# Tuning a minibinder for a Campylobacter DUF4198 protein

The surface this binder covers is an exposed β-strand and the loops and short helix beside it, on a DUF4198 domain-containing protein from Campylobacter concisus. The strand offers backbone hydrogen bonds, and its surroundings offer a patch of nonpolar side chains.

Target: MDKTKLDLKDLSDIQICRLMTITSKRVLNLGETNDFVTKPVGVKIEIVPLQNPAEFRVDKPFKLQVFADGKPLERAKLTGTFAGFLDHKHAFYGMTDEQGITEVLALRPGFWVFEVIYERPYPDAAKCDKETLKTTLSFEIKE

Starting design, an 80-residue minibinder: MLIQLIVDQPFIDKNGKEELRRLAIDIEEKNDGSIRVRLRDLDKGISKTIFLKKSEKEKLSKLLEGFEDPDFDPFDFDFN

Modelled complex:
């Protein structure tokens, strides 16, 4: 594949080449109940709930794990918000540990969205300078 | 349980510019380990549904890894 940052860098107004990867994941409580949702699906960046989100409740901590390239992503900022939150500020903030895990406490029921944005040097420096990985995980939290 | 993914897949347009197309992937693993996958191109409005045996779970992983490749066509991917 020769889809290169040379093509991106040939654009006269670009001072730094950046590539974006965006993945959104939603867990729905449909069909058979099982724990496959607690494992990575294998996309480039993702947030994984460490127990079935149908078990998550307000005021009870739960764990989320962040992976990049199939490996735990440490020191990643994880933020969360819920449907109906009018302020663009986050309703939750956490930082992942050495295993890519952060503990989350949700103070309101509803449909929550958790997000990680991670920037790093692009793996092939000849093609681009940086890549930005954005991923979300959403599910409903009940009382 | 069903996982729905929305992925912005890069591809190279006719001008040599990398663009994004929106793909939706619905994944349901049954208790016997078999997997139903529904792949949709949200811009073109086309879809494909695939059923994978438990022994074929790695094919799902290869499909998902392919989304990083702008030349990869997930609708032509061999699911056997």
């Amino acid at each position: 594949m020769d889809k290169t940052k040379l093509d991106l860098k040939d654009l006269s107004d670009i001072q730094i080449c950046r590539l974006m990867t965006i993945t959104s994941k939603r867990v729905l409580n449909l069909g058979e109940t099982n724990d496959f949702v607690t494992k990575p699906v294998g996309v480039k960046i993702e947030i994984v709930p460490l127990q079935n989100p149908a078990e998550f409740r307000v005021d009870k901590p739960f764990k989320l794990q962040v992976f990049a390239d199939g490996k735990p992503l440490e020191r990643a900022k994880l933020t969360g918000t819920f449907a109906g939150f009018l302020d663009h500020k986050h309703a939750f903030y956490g930082m992942t540990d050495e295993q890519g895990i952060t503990e989350v406490l949700a103070l309101r029921p509803g449909f929550w969205v958790f997000e990680v944005i991670y920037e790093r040097p692009y793996p092939d420096a000849a093609k681009c300078d940086k890549e930005t990985l954005k991923t979300t995980l959403s599910f409903e939290i009940k009382e | 349980m069903l996982i729905q993914l929305i992925v912005d897949q890069p591809f190279i347009d006719k001008n040599g510019k990398e663009e994004l197309r929106r793909l939706a992937i619905d994944i349901e693993e049954k208790n016997d380990g078999s997997i139903r996958v529904r792949l949709r191109d949200l811009d073109k409005g086309i879809s494909k549904t695939i059923f994978l045996k438990k022994s074929e779970k790695e094919k799902l992983s290869k499909l998902l890894e392919g989304f990083e490749d702008p030349d990869f066509d997930p609708f032509d991917f061999d699911f056997n």

At the outset, the binder's first strand pairs with the target's Ile22, Ser24, Arg26 and Leu28. Binder Ile3 and Ile5's neighbours are described as they come up; the main nonpolar contacts run from binder Ile3, Leu5 and Leu64 to the target patch of Phe36, Val37, Val41 and Val43.

All structures here are computed, and each swap's effect is inferred from the predicted interface rather than measured. Every candidate is built on the current lead, the best design so far, and compared with it.

## P10Y/L64F

P10Y/L64F leaves the binder's predicted hold on the target much tighter than the starting design's. Binder Pro10, in the first strand, has no consistent contact. Tyr10 forms a backbone hydrogen bond with target Met20 and lies against Met20 and Ile22. Proline lacks an amide hydrogen, so replacing it plausibly lets the strand pairing extend, and binder Gln9 and Phe11 also gain contacts.

In the binder's helix, Phe64 keeps leucine's contacts with target Val41 and Val43 and adds Gly42. The credit cannot be divided, and both swaps enter the current lead.

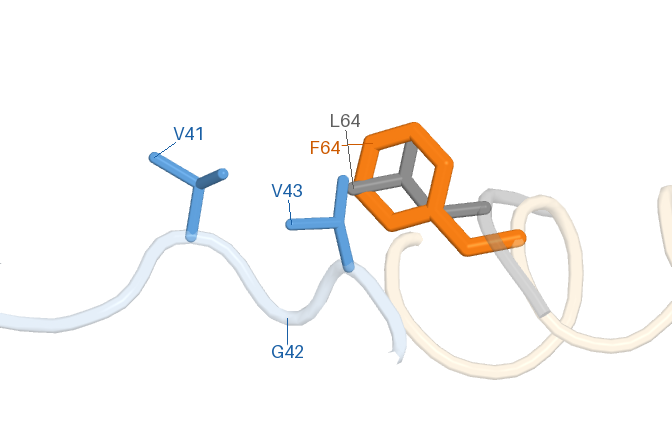
L64F beside target Val41, Gly42 and Val43, with the old binder laid onto the new pose, the old side chain gray, the new one orange and target residues blue. Dashes in these pictures mark polar contacts in a single prediction; only those that persist from model to model count as bonds in the text.

## Q4Y/S61F/D69E

With Q4Y/S61F/D69E on the binder, predicted binding falls far below the current lead's. Tyr4 keeps the backbone pairing with target Arg26 but loses the additional hydrogen bond that Gln4 makes to it. Helix position 61 only grazes the target as either serine or phenylalanine, and loop residue Glu69 preserves aspartate's salt bridge to target Lys127. The lost bond may matter, but no swap is isolated.

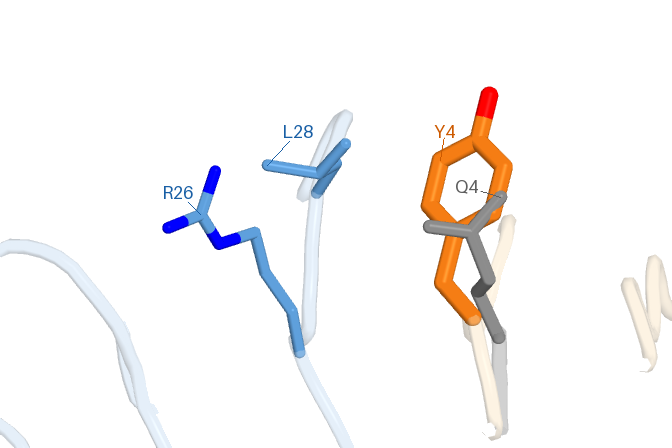
Q4Y near target Arg26 and Leu28.

## L2H/I6M/F64M

In terms of predicted binding, L2H/I6M/F64M is a step backward. Binder positions 2 and 6 keep their strand pairing, although His2 leans on target Leu30 where Leu2 leans on Leu28. Met64 loses target Val43, and binder Glu68 loses its salt bridge to Lys44. A flexible methionine may cover the valine patch less well than a ring, though the other swaps could contribute.

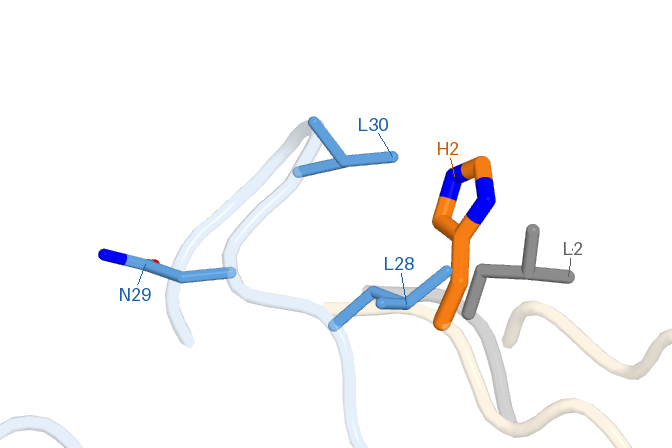
L2H with target Leu28, Asn29 and Leu30.

## M1Q/I3Y/D69E

The modelled grip of the M1Q/I3Y/D69E variant loosens sharply. In the current lead, binder Met1 touches target Val27, Glu32 and Val37, Ile3 touches Lys25, Phe36 and Val41, and Asp69 pairs with Lys127. The variant cannot be placed reliably, so its contacts are unknown. A polar residue and a bulky ring may both be awkward in this largely nonpolar corner.

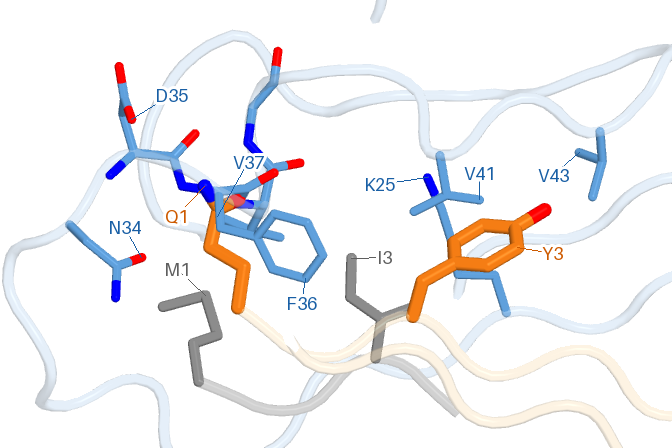
M1Q/I3Y laid onto the earlier design's pose, near target Lys25, Phe36, Val37 and Val41.

## F64K

Predicted binding by the F64K variant trails far behind the current lead's, and again no dependable pose emerges. This swap stands alone, so the loss belongs to binder position 64. Phenylalanine covers target Val41, Gly42 and Val43, whereas lysine would bring a charge to that nonpolar surface, probably at a high cost in lost hydration.

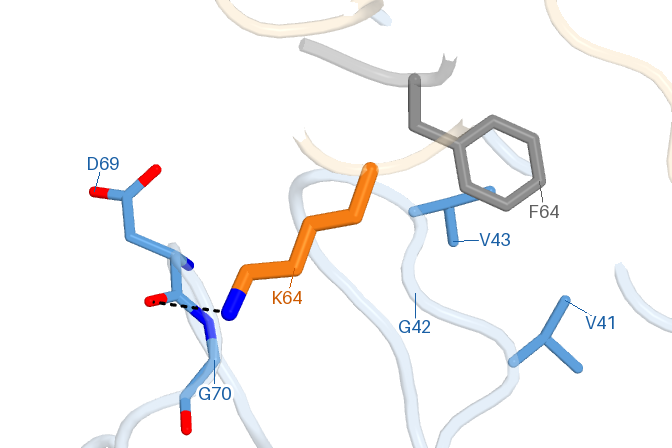
F64K with target Val41, Gly42 and Val43.

## L2F/F11D

L2F/F11D leaves the predicted hold much looser. Binder Phe2 reproduces leucine's contacts with target Leu28. Further along the strand, Phe11 nestles against target Cys17, Leu19 and Cys128, while Asp11 abandons them and only brushes Arg18. Trading a large nonpolar ring for a short acid is the likelier cause, though it is not tested separately.

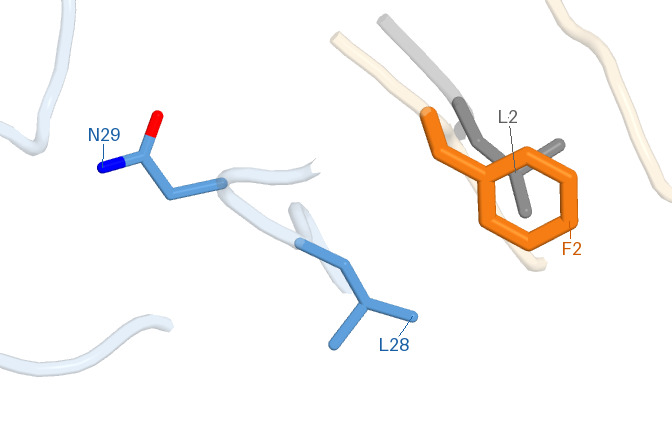
L2F beside target Leu28 and Asn29.

## V7K

With V7K on the binder, predicted binding goes up. Val7, in the first strand, scarcely reaches the target, but Lys7 lies across target Thr21 and Thr23. Lysine's long hydrocarbon stem can cover threonines while its charged tip stays in water, which may explain the gain. The binder also repositions, bringing Leu5 onto target Val41 and moving Ile3 from Val41 to Val37, so the benefit need not be local. V7K joins the current lead.

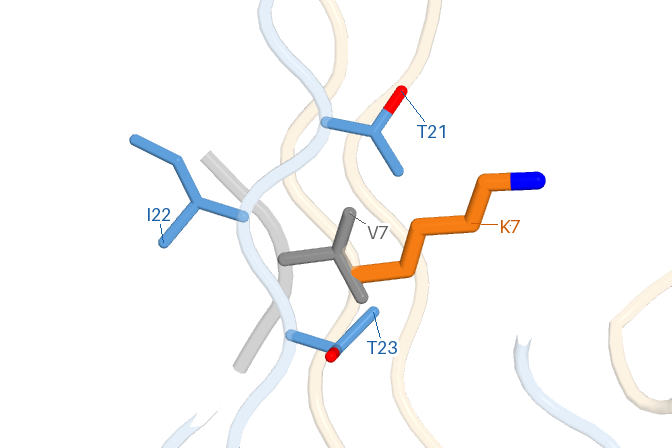
V7K over target Thr21, Ile22 and Thr23.

## L5I

For predicted binding, L5I is a step back from the current lead. Leucine and isoleucine at this binder strand position both touch target Lys25 and Val41, so the local contacts do not explain the result. Elsewhere, binder Lys7 loses target Thr23 and Phe64 loses Phe36, while Met1 and Glu68 gain contacts.

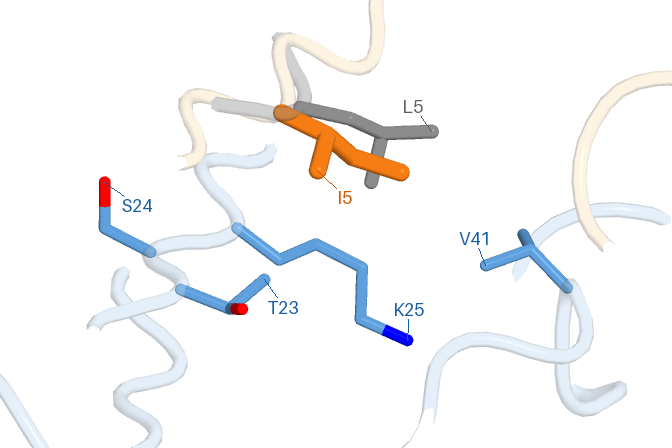
L5I near target Thr23, Lys25 and Val41.

## F67L/E68F

The predicted grip of the F67L/E68F variant loosens greatly. Binder Phe67, in the helix, rests on target Pro40, a contact that Leu67 gives up. In the following loop, Glu68 has little contact in the current lead, whereas Phe68 spreads over target Thr21, Thr23, Val43 and Lys44. Meanwhile, binder Phe72 and Pro74 leave target Gly42. A new patch of contact may not repay disturbing its neighbours.

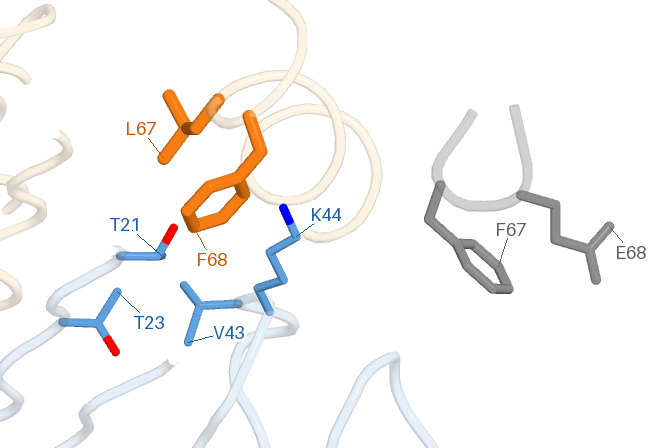
F67L/E68F near target Thr21, Thr23, Val43 and Lys44, with the old binder laid onto the new pose.

## L2Q/F11H/E29N

Computed binding by the L2Q/F11H/E29N variant falls well short of the current lead's. Binder Gln2 retains target Leu28 and adds Leu30, and Asn29, in the third strand, gains Phe36. However, Phe11 reaches target Leu19, Tyr122, Lys127 and Cys128, and His11 keeps only Leu19. As with aspartate, a smaller, more polar residue seems to fill this site poorly, although other swaps again accompany it.

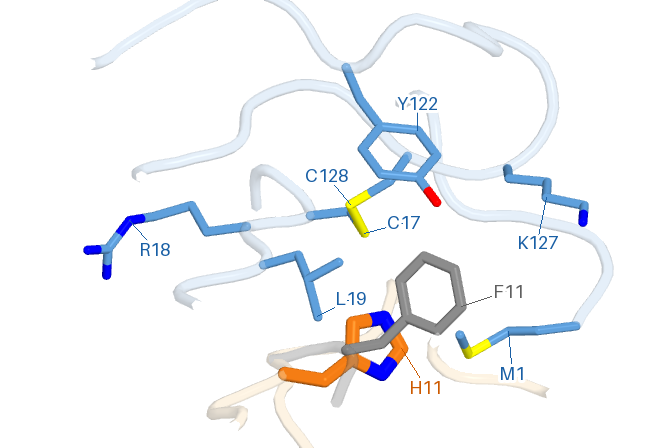
F11H among target Leu19, Tyr122, Lys127 and Cys128.

## D8S/Q9K/D13N

D8S/Q9K/D13N leaves the modelled hold looser. The binder shifts, and Ser8 pairs with the backbone of target Met20 where Asp8 pairs with Ile22. Lys9 touches target Cys17 and Leu19 but loses Gln9's hydrogen bond to Thr21. Loop position 13 moves from target Cys17 to Asp13. This suggests the strand has slipped out of register, which could explain why binder Ile3 and Leu5 lose target Val37 and Val41.

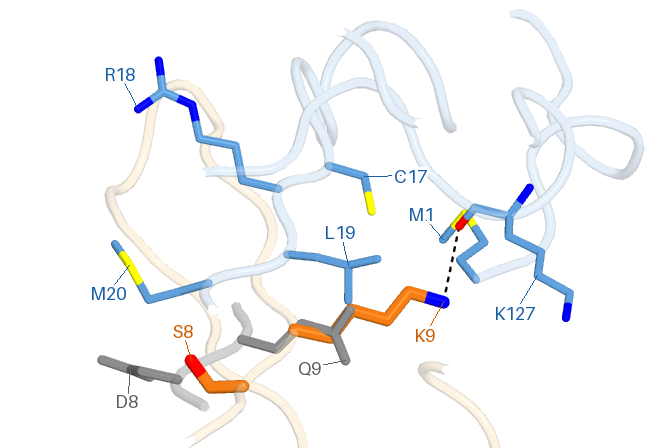
D8S/Q9K near target Cys17, Leu19 and Met20, with the old binder laid onto the new pose.

## Q4E/L5I/D8L

With Q4E/L5I/D8L on the binder, predicted binding rises. Glu4 keeps glutamine's backbone pairing with target Arg26, and now also lies against that arginine and forms a salt bridge with it. Ile5 still touches target Lys25 and Val41, and Leu8 keeps the backbone bond to Ile22. Binder Phe64 gains target Gly42 and Val43, while Lys7 loses Thr23.

The charge pair is an appealing explanation, but it is not isolated. L5I alone is predicted to weaken binding, so it may be a passenger here or depend on its neighbours. All three swaps enter the current lead.

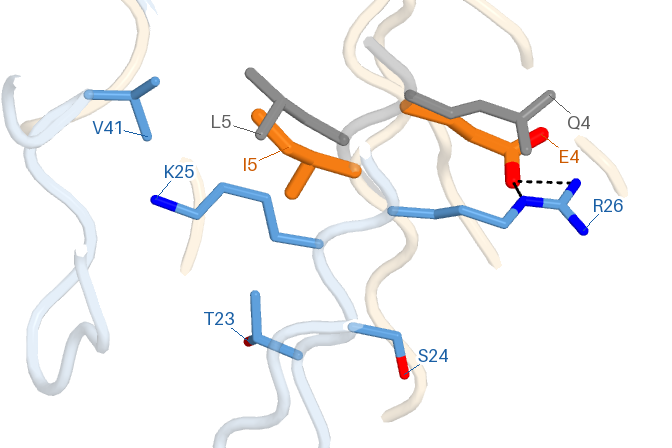
Q4E/L5I with target Lys25, Arg26 and Val41.

## K14I

In terms of predicted binding, K14I is a large step backward. Binder Lys14, in a loop, makes a backbone hydrogen bond with target Ile14. After the swap that bond is gone, and the new side chain touches target Gln15 instead. Side chains influence backbone shape, and β-branched isoleucine may disfavor the conformation the bond needs.

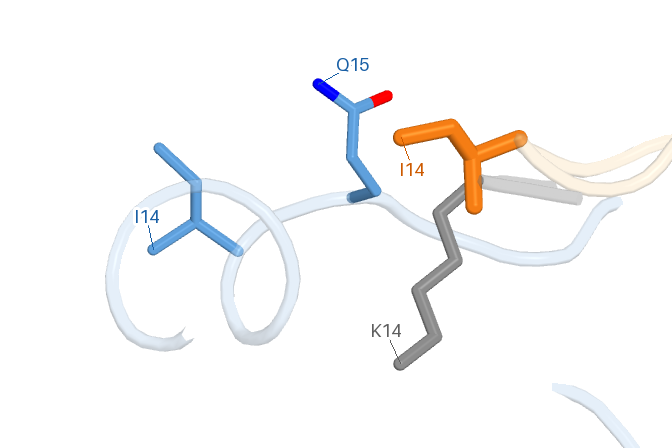
K14I beside target Ile14 and Gln15.

## I3Y/F64V

The computed grip of the I3Y/F64V variant loosens markedly. Binder Tyr3 keeps isoleucine's contacts with target Lys25, Phe36 and Val37, adds Val27 and Val41, and hydrogen-bonds to the Val37 backbone. Val64 touches the same residues as Phe64, so these contacts do not explain the loss. Tyrosine may crowd binder Ile5, which loses target Val41, or valine may simply bury less surface.

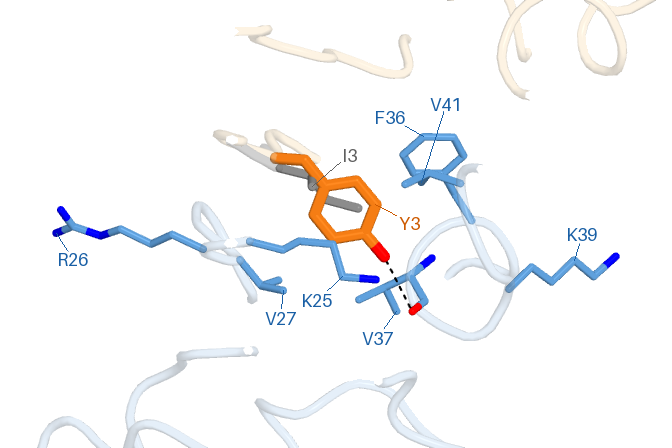
I3Y among target Lys25, Val27, Phe36, Val37 and Val41.

## E29V/F67H

Predicted binding by the E29V/F67H variant trails the current lead's. Binder Glu29 touches target Phe36 and hydrogen-bonds through its backbone to Asn34, whereas Val29 merely rests against Glu32 and Asn34. His67 reaches target Pro40, where Phe67 now has only glancing contacts. Binder Ile3 also loses target Phe36, and Phe64 loses Gly42 and Val43, suggesting poorer coverage of the nonpolar patch.

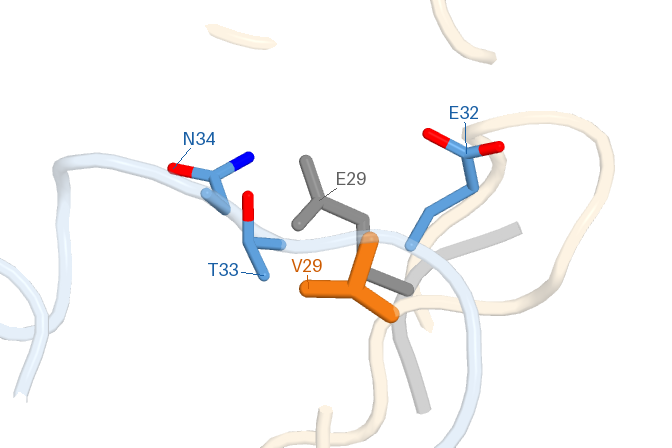
E29V near target Glu32, Thr33 and Asn34, with the old binder laid onto the new pose.

## E4I/F64L

E4I/F64L leaves the predicted hold far looser. Binder Ile4 keeps the backbone pairing with target Arg26 but cannot form the salt bridge. Leu64 retains target Val41 while losing Gly42 and Val43. Each swap removes a plausible anchor, and their shares of the loss are unknown.

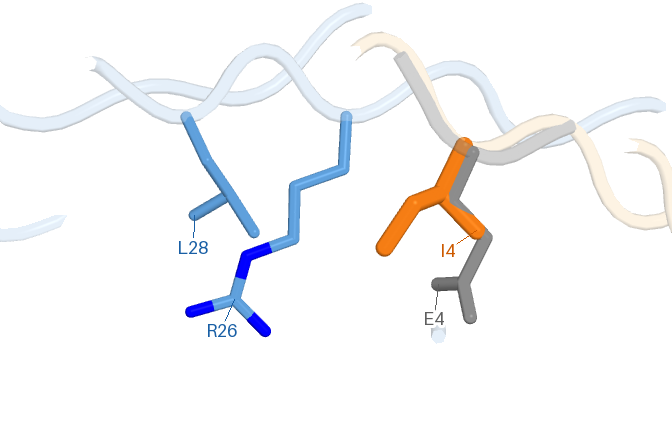
E4I beside target Arg26 and Leu28.

## The resulting design

The best design overall is the Q4E/L5I/D8L candidate, which also carries P10Y, L64F and V7K. Its interface is modelled with confidence, and it is predicted to bind far better than the starting design.

Final sequence: MLIEIIKLQYFIDKNGKEELRRLAIDIEEKNDGSIRVRLRDLDKGISKTIFLKKSEKEKLSKLFEGFEDPDFDPFDFDFN

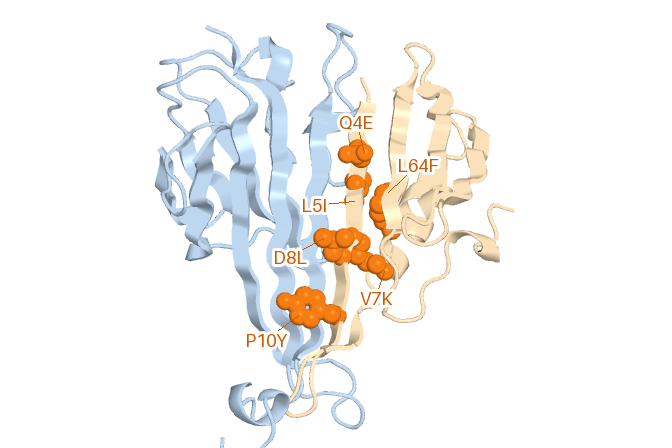
The final complex, with the target pale blue, the binder pale orange and the side chains that differ from the start as orange spheres.

## What this target wants

The predictions favor a long binder strand paired in register with the target from Leu28 to Arg18, followed by a backbone bond from binder Lys14 to target Ile14. Along it, they favor glutamate at binder position 4 facing target Arg26, lysine over valine at 7, glutamine at 9 for target Thr21, and tyrosine over proline at 10.

Nonpolar anchors complete the modelled interface: binder Ile3 against target Phe36 and Val37, an aliphatic residue at 5 against Val41, Phe11 against Leu19 and Cys128, and Phe64 over Val41, Gly42 and Val43. Binder Glu29 and Glu68 add contacts with target Asn34 and Lys44.

The clearest things to avoid, each predicted to cost heavily on its own, are lysine at binder position 64 and isoleucine at 14. The predictions also disfavor smaller side chains at 64, polar ones at 11, tyrosine at 3, and tyrosine or isoleucine at 4, though that evidence comes from combined swaps.